Side chain swaps in a minibinder against a bacterial PTS EIIA type-2 domain

The binder covered a patch of helix and neighboring loops on a bacterial PTS EIIA type-2 domain-containing protein, where hydrophobic side chains lie among charged ones. It was a 64-residue minibinder that met this surface with two helices. All structures and binding outcomes here were computed predictions, and none was measured.

Target sequence: MLMKIYQYLQPENIYLDVPLDDKDAVLWFVAEAFASKGVVKDSTLLYEGMKQREETMSTGIGHGIGIPHAASNETSRPALVLVRLLRAVNFDSIDGKPVKIVLALVVPGEKVDTHLQMLAGVARLCQNPDFVNIVNAASDSSALGKQIENLEEATTLL

Starting binder: MDDDDKEERKKKAFSIFLDEFDDFYKEFKKRDRDGDGDDDKEDRKFFLSIFRLMFDELIDLLFN

Structure prediction before any mutation:
């Protein structure tokens, strides 16, 4: 059974046209977004975890997408935030292109299988060019969440 | 943490990595992303970025 991401992307977890200037500002924004929703208590600790992971290797995976992520012992379940930036930001992506779509992930620190399965689910969604197109075209978070659900439910893998 | 529990976690992490990455690779191989003559280079960069992310996570789990 393949991991489906749409169940973690409720409308309140989707932010459109957010004006941020660089990668560091993006990491702060998503860390604070997770804290504001009660996913974590300490946004600074989460930010530092995402920064440390980012310094190991950029999470700019190509196609204008970054997937900053960290483990946290303050949450018992995975959480996702989707951000469409107002302007593309340099993420040191492997394809040299700036990032406009941020899909941030927090997982429980003791859930080894969950972390890998969530990253694989995100990767499968992000390699679908329709995903990038519908995110870029969206005018409304609720409509976007539904479009992502429809996209993932229509996809069949062998 | 019990040493047996740590060893089971490492075996599980390695197995999941292999299964998930094999599924990703099979799907990646089937696709023609944009039909241009240069799509192999962009496809290889995307493939590499996914491998690096998943492999880095696997390494972190194996050594912690």
């Amino acid at each position: 059974m393949l991991m489906k991401i749409y169940q973690y992307l409720q409308p309140e977890n989707i932010y459109l046209d957010v004006p941020l200037d660089d990668k560091d500002a993006v990491l702060w924004f998503v860390a604070e977004a997770f804290a504001s929703k009660g996913v974590v208590k300490d946004s600074t600790l989460l930010y530092e975890g995402m920064k440390q992971r980012e310094e190991t290797m950029s999470t700019g995976i190509g196609h204008g997408i970054g997937i900053p992520h960290a483990a946290s012992n303050e949450t018992s379940r995975p959480a996702l935030v989707l951000v469409r930036l107002l302007r593309a930001v340099n993420f040191d992506s492997i394809d040299g292109k700036p990032v406009k779509i941020v899909l941030a992930l927090v997982v429980p620190g003791e859930k080894v299988d969950t972390h890998l399965q969530m990253l694989a689910g995100v990767a499968r969604l992000c390699q679908n060019p329709d995903f990038v197109n519908i995110v870029n075209a969206a005018s409304d978070s609720s409509a976007l969440g539904k479009q992502i659900e429809n996209l993932e439910e229509a996809t069949t893998l062998l | 943490m019990d040493d047996d529990d740590k060893e089971e976690r490492k075996k599980k992490a390695f197995s999941i990595f292999l299964d998930e990455f094999d599924d990703f690779y099979k799907e990646f191989k089937k696709r023609d992303r944009d039909g241009d003559g240069d799509d192999d280079k962009e496809d290889r960069k995307f493939f590499l970025s996914i491998f690096r992310l998943m492999f880095d996570e696997l390494i972190d789990l194996l050594f912690n």

Each round made swaps in the current lead, the best binder so far, beginning with this one.

Round 1 tried A13N, F24N and F46L. On the binder's first helix, Ala13 touched the target's Val112, and Phe24 its Ala123 and Gln127. On the second, Phe46 lay against target Ile61, His63, Cys126 and Gln127. Relative to the starting lead, predicted affinity was lowered. The variant had no reliable placement, and losing two aromatic rings together may have cost too much buried surface.

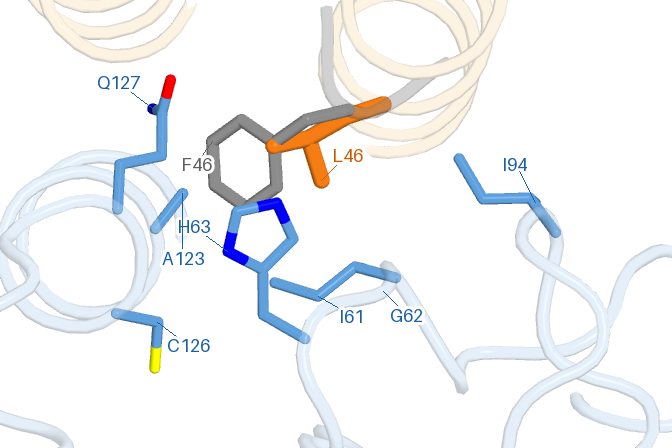
F46L near target Ile61, His63, Cys126 and Gln127, with the old side chain gray, the new one orange and target residues blue. Only one of the repeated predictions is pictured each time, with dashes for its possible hydrogen bonds; a bond that most other predictions lack is treated as absent in the text.

Round 2 combined F17P, S49M, L53I and M54D. Binder Phe17 grazed target Leu116, Ser49 hydrogen bonded to the backbone of target Ile61, Leu53 touched target Thr59, Ile61 and Ile67, and Met54 met target Ala120. The swaps reduced predicted affinity. No dependable complex emerged, and both a proline within a helix and a charge facing nonpolar surface were plausible causes.

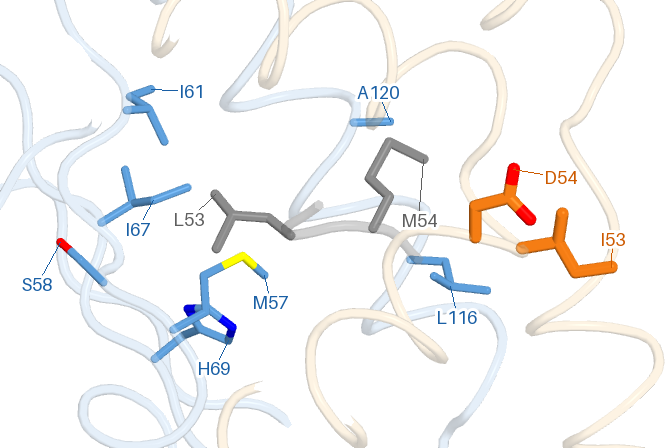
L53I and M54D laid onto the earlier design's pose, near target Ile61, Ile67, Leu116 and Ala120.

Round 3 made I16V, E27L, S49A and L53I. Binder Ile16 rested on target Asp113 and Leu116, and Glu27 on target Gln127, while Ser49 and Leu53 flanked the target's Ile61. With these swaps, predicted binding came out stronger, and all four entered the lead. Val16 added target Gln117, Leu27 added Arg124, and Ile53 traded Ile61 for His69 and Leu119. Ala49 gave up the hydrogen bond but stayed against target Ile61 and Ile94. Better nonpolar fit may have outweighed the lost polar contacts, though no single swap could be credited.

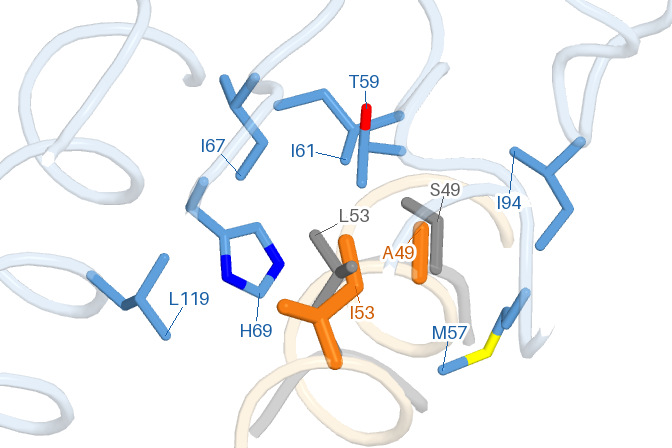
L53I and S49A with target Thr59, Ile61, Ile67, His69, Ile94 and Leu119.

Round 4 brought D23E, F46G, I53T and M54F. Binder Asp23 touched target Leu2, while Phe46, Ile53 and Met54 covered the target's central patch, including Ile61, Ile67 and Leu119. Against the current lead, predicted affinity was sharply lowered. The binding geometry was left uncertain. Glycine removed a side chain and favors helix poorly, threonine added polarity, and phenylalanine may have crowded the patch.

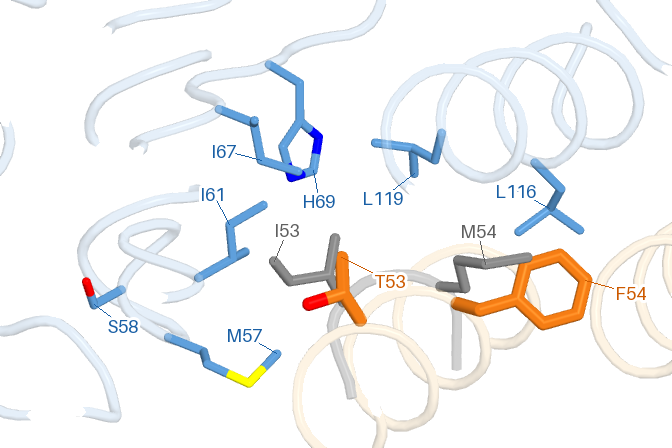
I53T and M54F laid onto the earlier design's pose, near target Ile67, His69, Leu116 and Leu119.

Round 5 tested E20I, L27Y and F46Y. Binder Glu20 formed a salt bridge with target Arg124, Leu27 leaned on that arginine and Gln127, and Phe46 sat between target Ile61 and Cys126. The substitutions reduced predicted affinity. No trustworthy structure showed why, but isoleucine could not keep the salt bridge, and either tyrosine might have been awkward to fit.

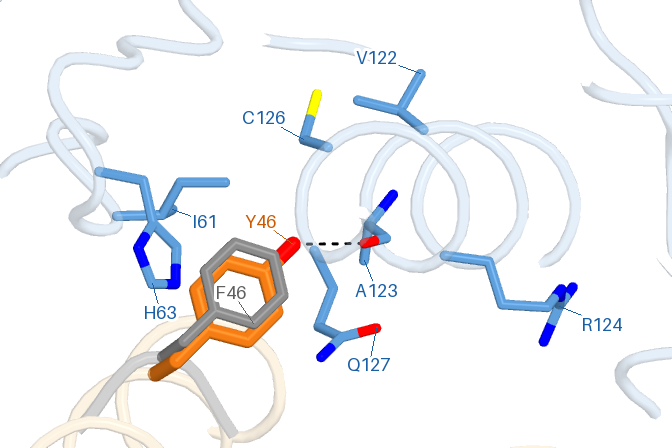
F46Y among target Ile61, His63, Ala123, Cys126 and Gln127.

Round 6 used K45M, A49V and M54D. Binder Lys45 touched target Ile94 and Asp95, Ala49 faced target Ile61 and Ile94, and Met54 covered target Leu119 and Ala120. With these swaps, predicted binding came out far weaker, and the binder's position was unresolved. Both variants containing Asp54 had now fared poorly, consistent with a penalty for burying charge, although it was never tested alone.

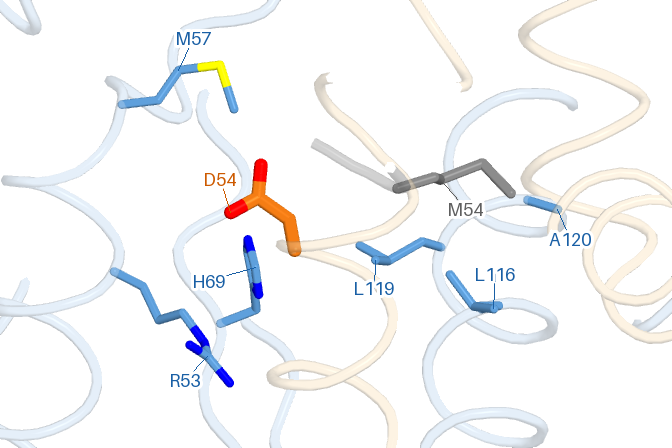
M54D laid onto the earlier design's pose, near target Leu116, Leu119 and Ala120.

Round 7 took F46L by itself. The binder's ring spanned target Ile61, His63, Ala123, Cys126 and Gln127. Compared with the current lead, predicted affinity was greatly lowered, and no convincing complex formed. Leucine is hydrophobic but smaller, so this particular lead apparently depended on the ring's reach.

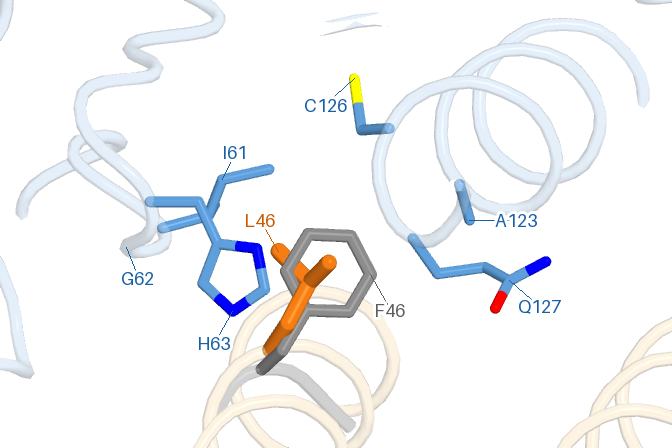
F46L beside target Ile61, His63, Ala123, Cys126 and Gln127.

Round 8 joined R33K, F46L and E57V. Binder Arg33 had no lasting target contact, Phe46 held the site just described, and Glu57 made a salt bridge to target Arg53 and a hydrogen bond to His69. This combination reduced predicted affinity. Its placement was unreliable, and since F46L alone had already hurt this lead, little could be inferred about the other two.

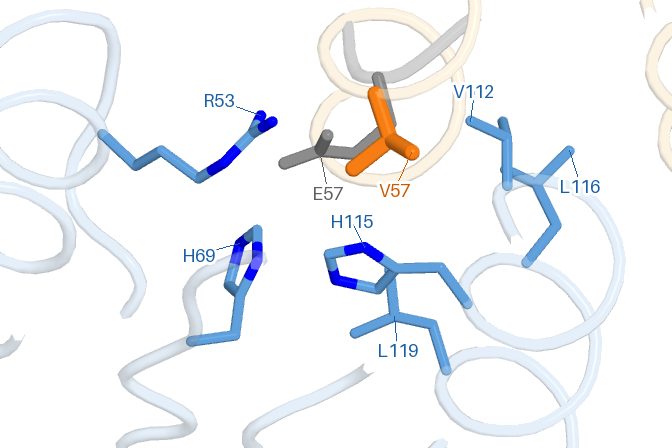
E57V near target Arg53, His69, His115 and Leu116.

Round 9 tried R31N, I53S and L61W. Binder Arg31 hydrogen bonded to target Gln127, Ile53 nestled among target Thr59, Ile67, His69 and Leu119, and Leu61 touched target Val112. With these swaps, predicted binding came out much weaker. There was no credible pose to inspect. Like threonine earlier, serine at 53 may have left nonpolar surface poorly covered, but the other swaps could also have contributed.

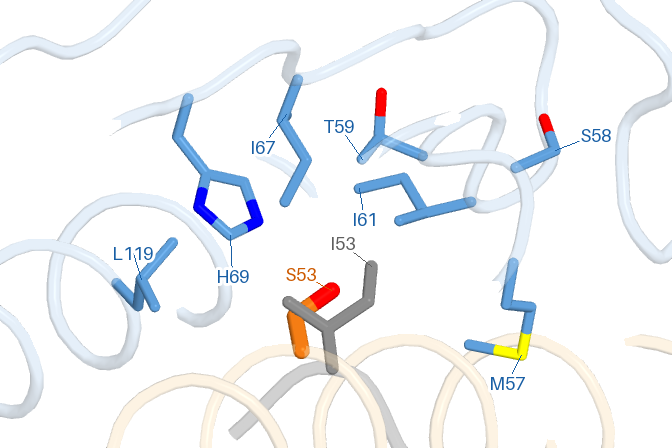
I53S with target Thr59, Ile67, His69 and Leu119.

Round 10 made R31Y alone, late in the binder's first helix, where arginine bonded to the backbone and side chain of target Gln127. Relative to the current lead, predicted affinity was raised, and Tyr31 was carried forward. It lay across target Gln127, Asn128 and Pro129 and hydrogen bonded to Asn128. Binder Asp23 and Leu27 also reached the target's tail at Leu157. The ring probably suited this loop by offering a flat surface while retaining a polar tip.

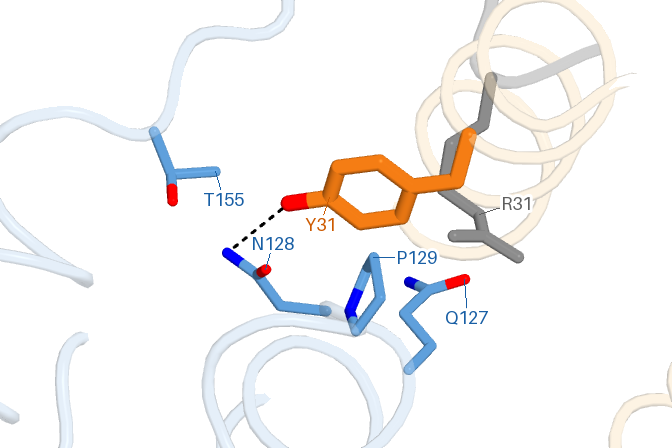
R31Y with target Gln127, Asn128, Pro129 and Thr155.

Round 11 combined K12R, L48F and E57K. Binder Lys12 paired with target Asp113, Leu48 touched target Ile94, and Glu57 still bonded to target Arg53 and His69. The substitutions greatly reduced predicted affinity. Arg12 kept its salt bridge, Phe48 only brushed Ile94, and Lys57 lay against target Val112, His115 and Leu116. Binder Asp56 also lost its bridge to target Arg53. A positive charge near that arginine was a likely liability.

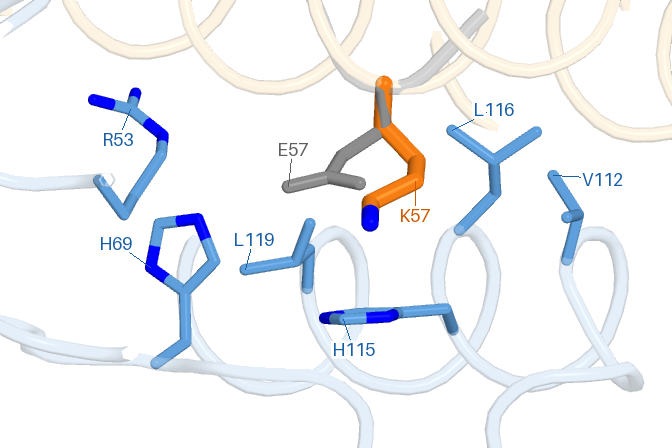
E57K near target Arg53, Val112, His115 and Leu116.

Round 12 isolated A13N, where the binder's alanine made only glancing contact with target Val112 and Leu116. With A13N, predicted binding came out weaker. Asn13 touched Val112 and hydrogen bonded to the backbone of target Asp113, so the contacts did not explain the loss. Asparagine's lower helix preference, or the cost of shedding its water, might have.

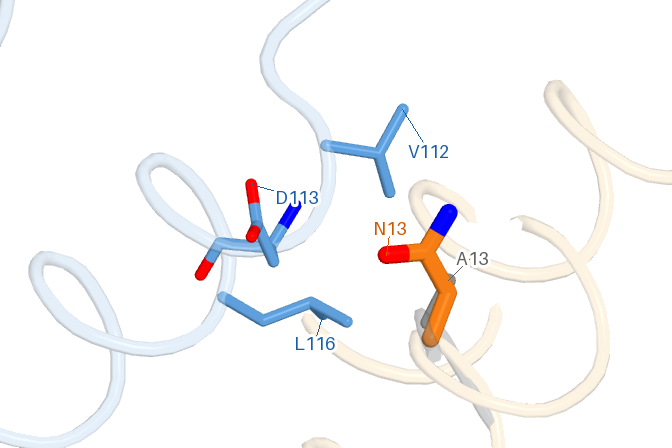
A13N beside target Val112, Asp113 and Leu116.

Round 13 tested I50F, in the middle of the binder's second helix, where isoleucine bridged target Ile61 and Ala123. Against the current lead, predicted affinity was steeply lowered. Phe50 kept Ala123 and gained Ala120 but left Ile61, and binder Phe17 lost target Leu116. The ring was probably too bulky to sit there without disturbing the fit.

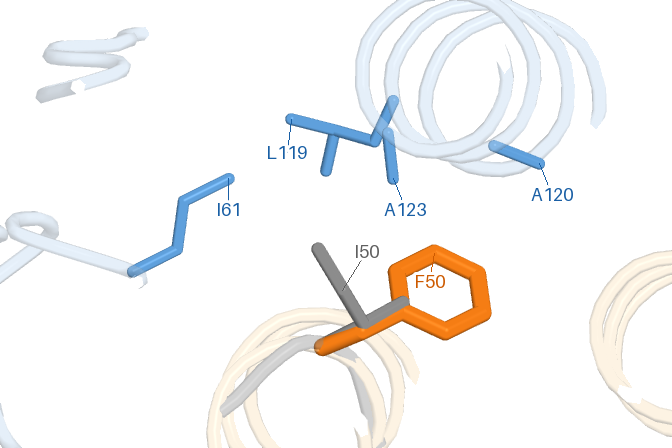
I50F with target Ile61, Leu119, Ala120 and Ala123.

Round 14 made E20S, F24L, K30E and K45P. Binder Glu20 paired with target Arg124, Phe24 touched target Ala123 and Gln127, Lys30 bonded to the backbone of target Thr156, and Lys45 met target Ile94 and Asp95. The swaps reduced predicted affinity. Leu24 found target Ala120, Ala123 and Arg124, but Ser20 lost the salt bridge, Glu30 made no steady contact, and Pro45 kept only Ile94. Those losses or proline's strain on the helix could have been responsible.

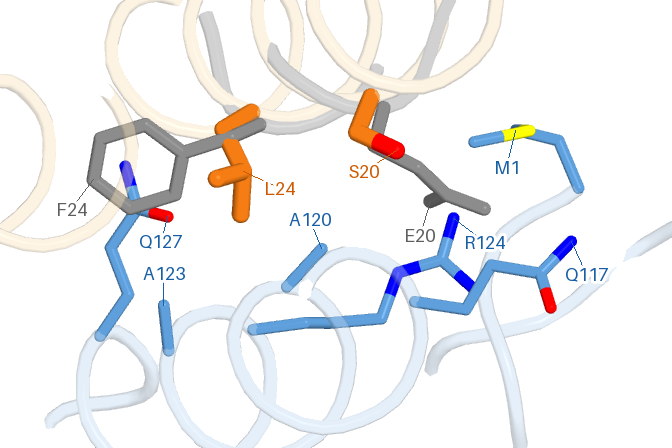
F24L and E20S near target Gln117, Ala120, Ala123, Arg124 and Gln127.

Round 15 took F24N alone, replacing the binder ring that lay on target Ala123 and Gln127. With F24N, predicted binding came out about equal to the current lead, which was retained. Asn24 hydrogen bonded to target Gln127 and the backbone of Ala120 and Arg124, and binder Asp43 gained a bond to target His63. Polar contacts apparently compensated for the lost ring.

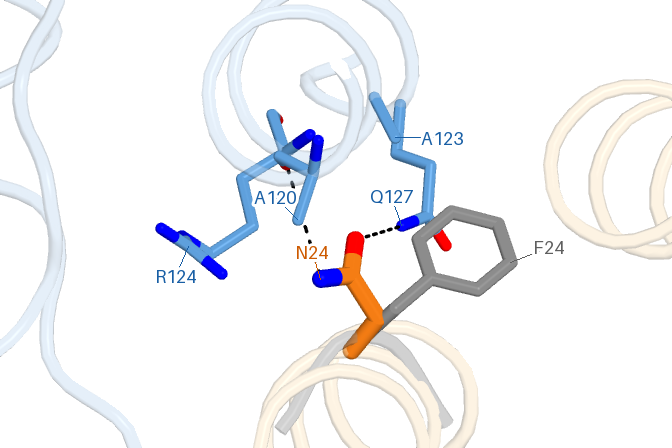
F24N with target Ala120, Ala123, Arg124 and Gln127.

Round 16 combined F24N, F46L and E57V. Binder Phe24 and Phe46 both touched target Gln127, while Glu57 bonded to target Arg53 and His69. Relative to the current lead, predicted affinity was raised, and all three were kept. Asn24 bonded to target Gln127 and the Arg124 backbone, Leu46 held target Ile61, His63 and Cys126, and Val57 exchanged its polar bonds for contact with target His115 and Leu116. F46L and E57V had fared poorly together in round 8, so context seemed to matter. Tyr31 and Asn24 may have secured the region around Gln127 enough to make the ring at 46 dispensable.

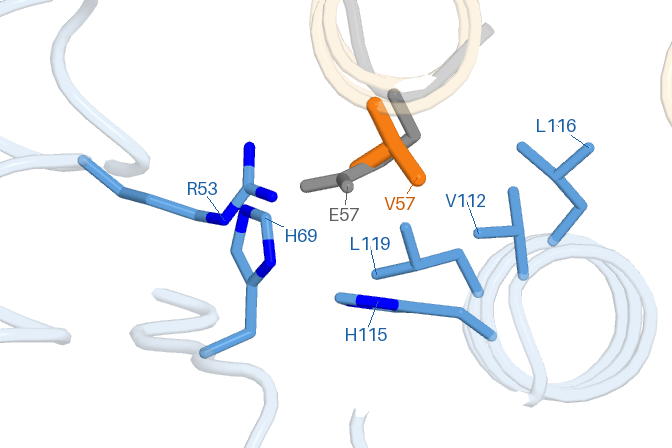
E57V with target Arg53, His69, His115 and Leu116.

Round 17 tried K12Q, F17V, K26H and E42D. Binder Lys12 paired with target Asp113, Phe17 touched target Leu116, Lys26 touched target Leu157, and Glu42 sat near the like charge of target Asp95. The substitutions strongly reduced predicted affinity, leaving no reliable pose. Shortening Phe17 may have cost packing, while Asp42 kept the negative charge, but the cause remained unclear.

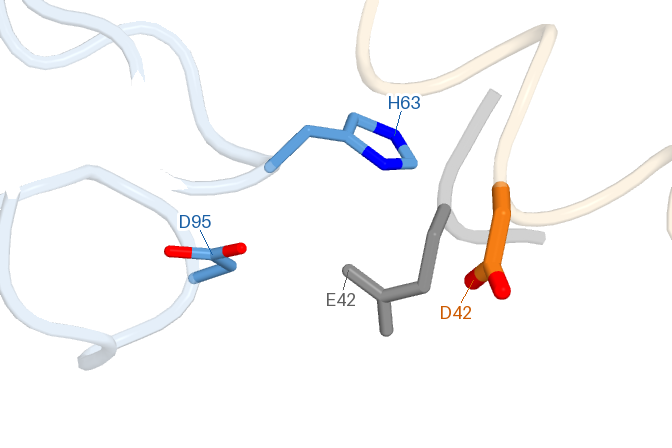
E42D near target His63 and Asp95.

Round 18 made K12Y, at the binder lysine that formed a salt bridge with target Asp113. With K12Y, predicted binding came out about equal to the current lead, which stayed unchanged. Tyr12 still touched Asp113, suggesting that the charge pair was not essential.

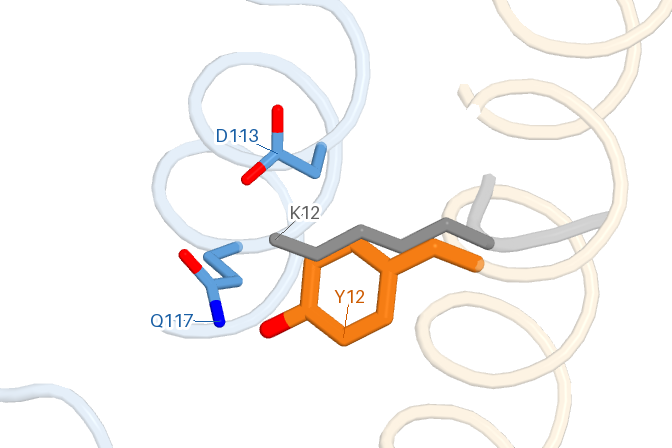
K12Y beside target Asp113 and Gln117.

The best design was the round 16 lead, carrying I16V, F24N, L27 from E27L, R31Y, F46L, S49A, L53I and E57V. It had a confidently modelled interface and was predicted to bind far better than the start.

Final binder: MDDDDKEERKKKAFSVFLDEFDDNYKLFKKYDRDGDGDDDKEDRKLFLAIFRIMFDVLIDLLFN

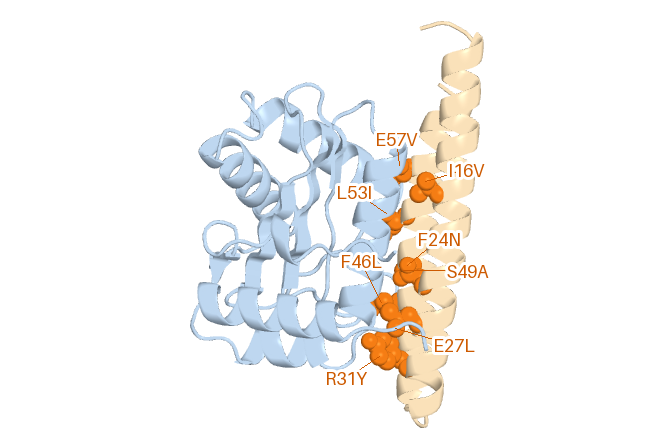
The whole final complex, with the target pale blue, the binder pale orange and side chains that differ from the start as orange spheres.

Overall, the predictions favored modestly sized nonpolar side chains along the binder's second helix. Leu46, Ala49, Ile50, Ile53, Met54 and Val57 covered the target surface around Ile61, Ile67, Leu116, Leu119 and Ala123. On the first helix, they favored tyrosine at 31 against the target's Gln127 to Pro129 stretch, the only gain traced to one swap. The best design also had Val16 by target Asp113, Leu27 by the target's tail and a hydrogen-bonding Asn24. Its acids paired with the target's arginines, Glu20 with Arg124, and Asp56 and Asp60 with Arg53.

The predictions argued against phenylalanine at binder position 50 and asparagine at 13, and against shrinking Phe46 without supporting changes elsewhere. With less certainty, because these swaps came in groups, they disfavored polar residues at 53, aspartate at 54, lysine at 57, losing the acid at 20 and proline in either helix.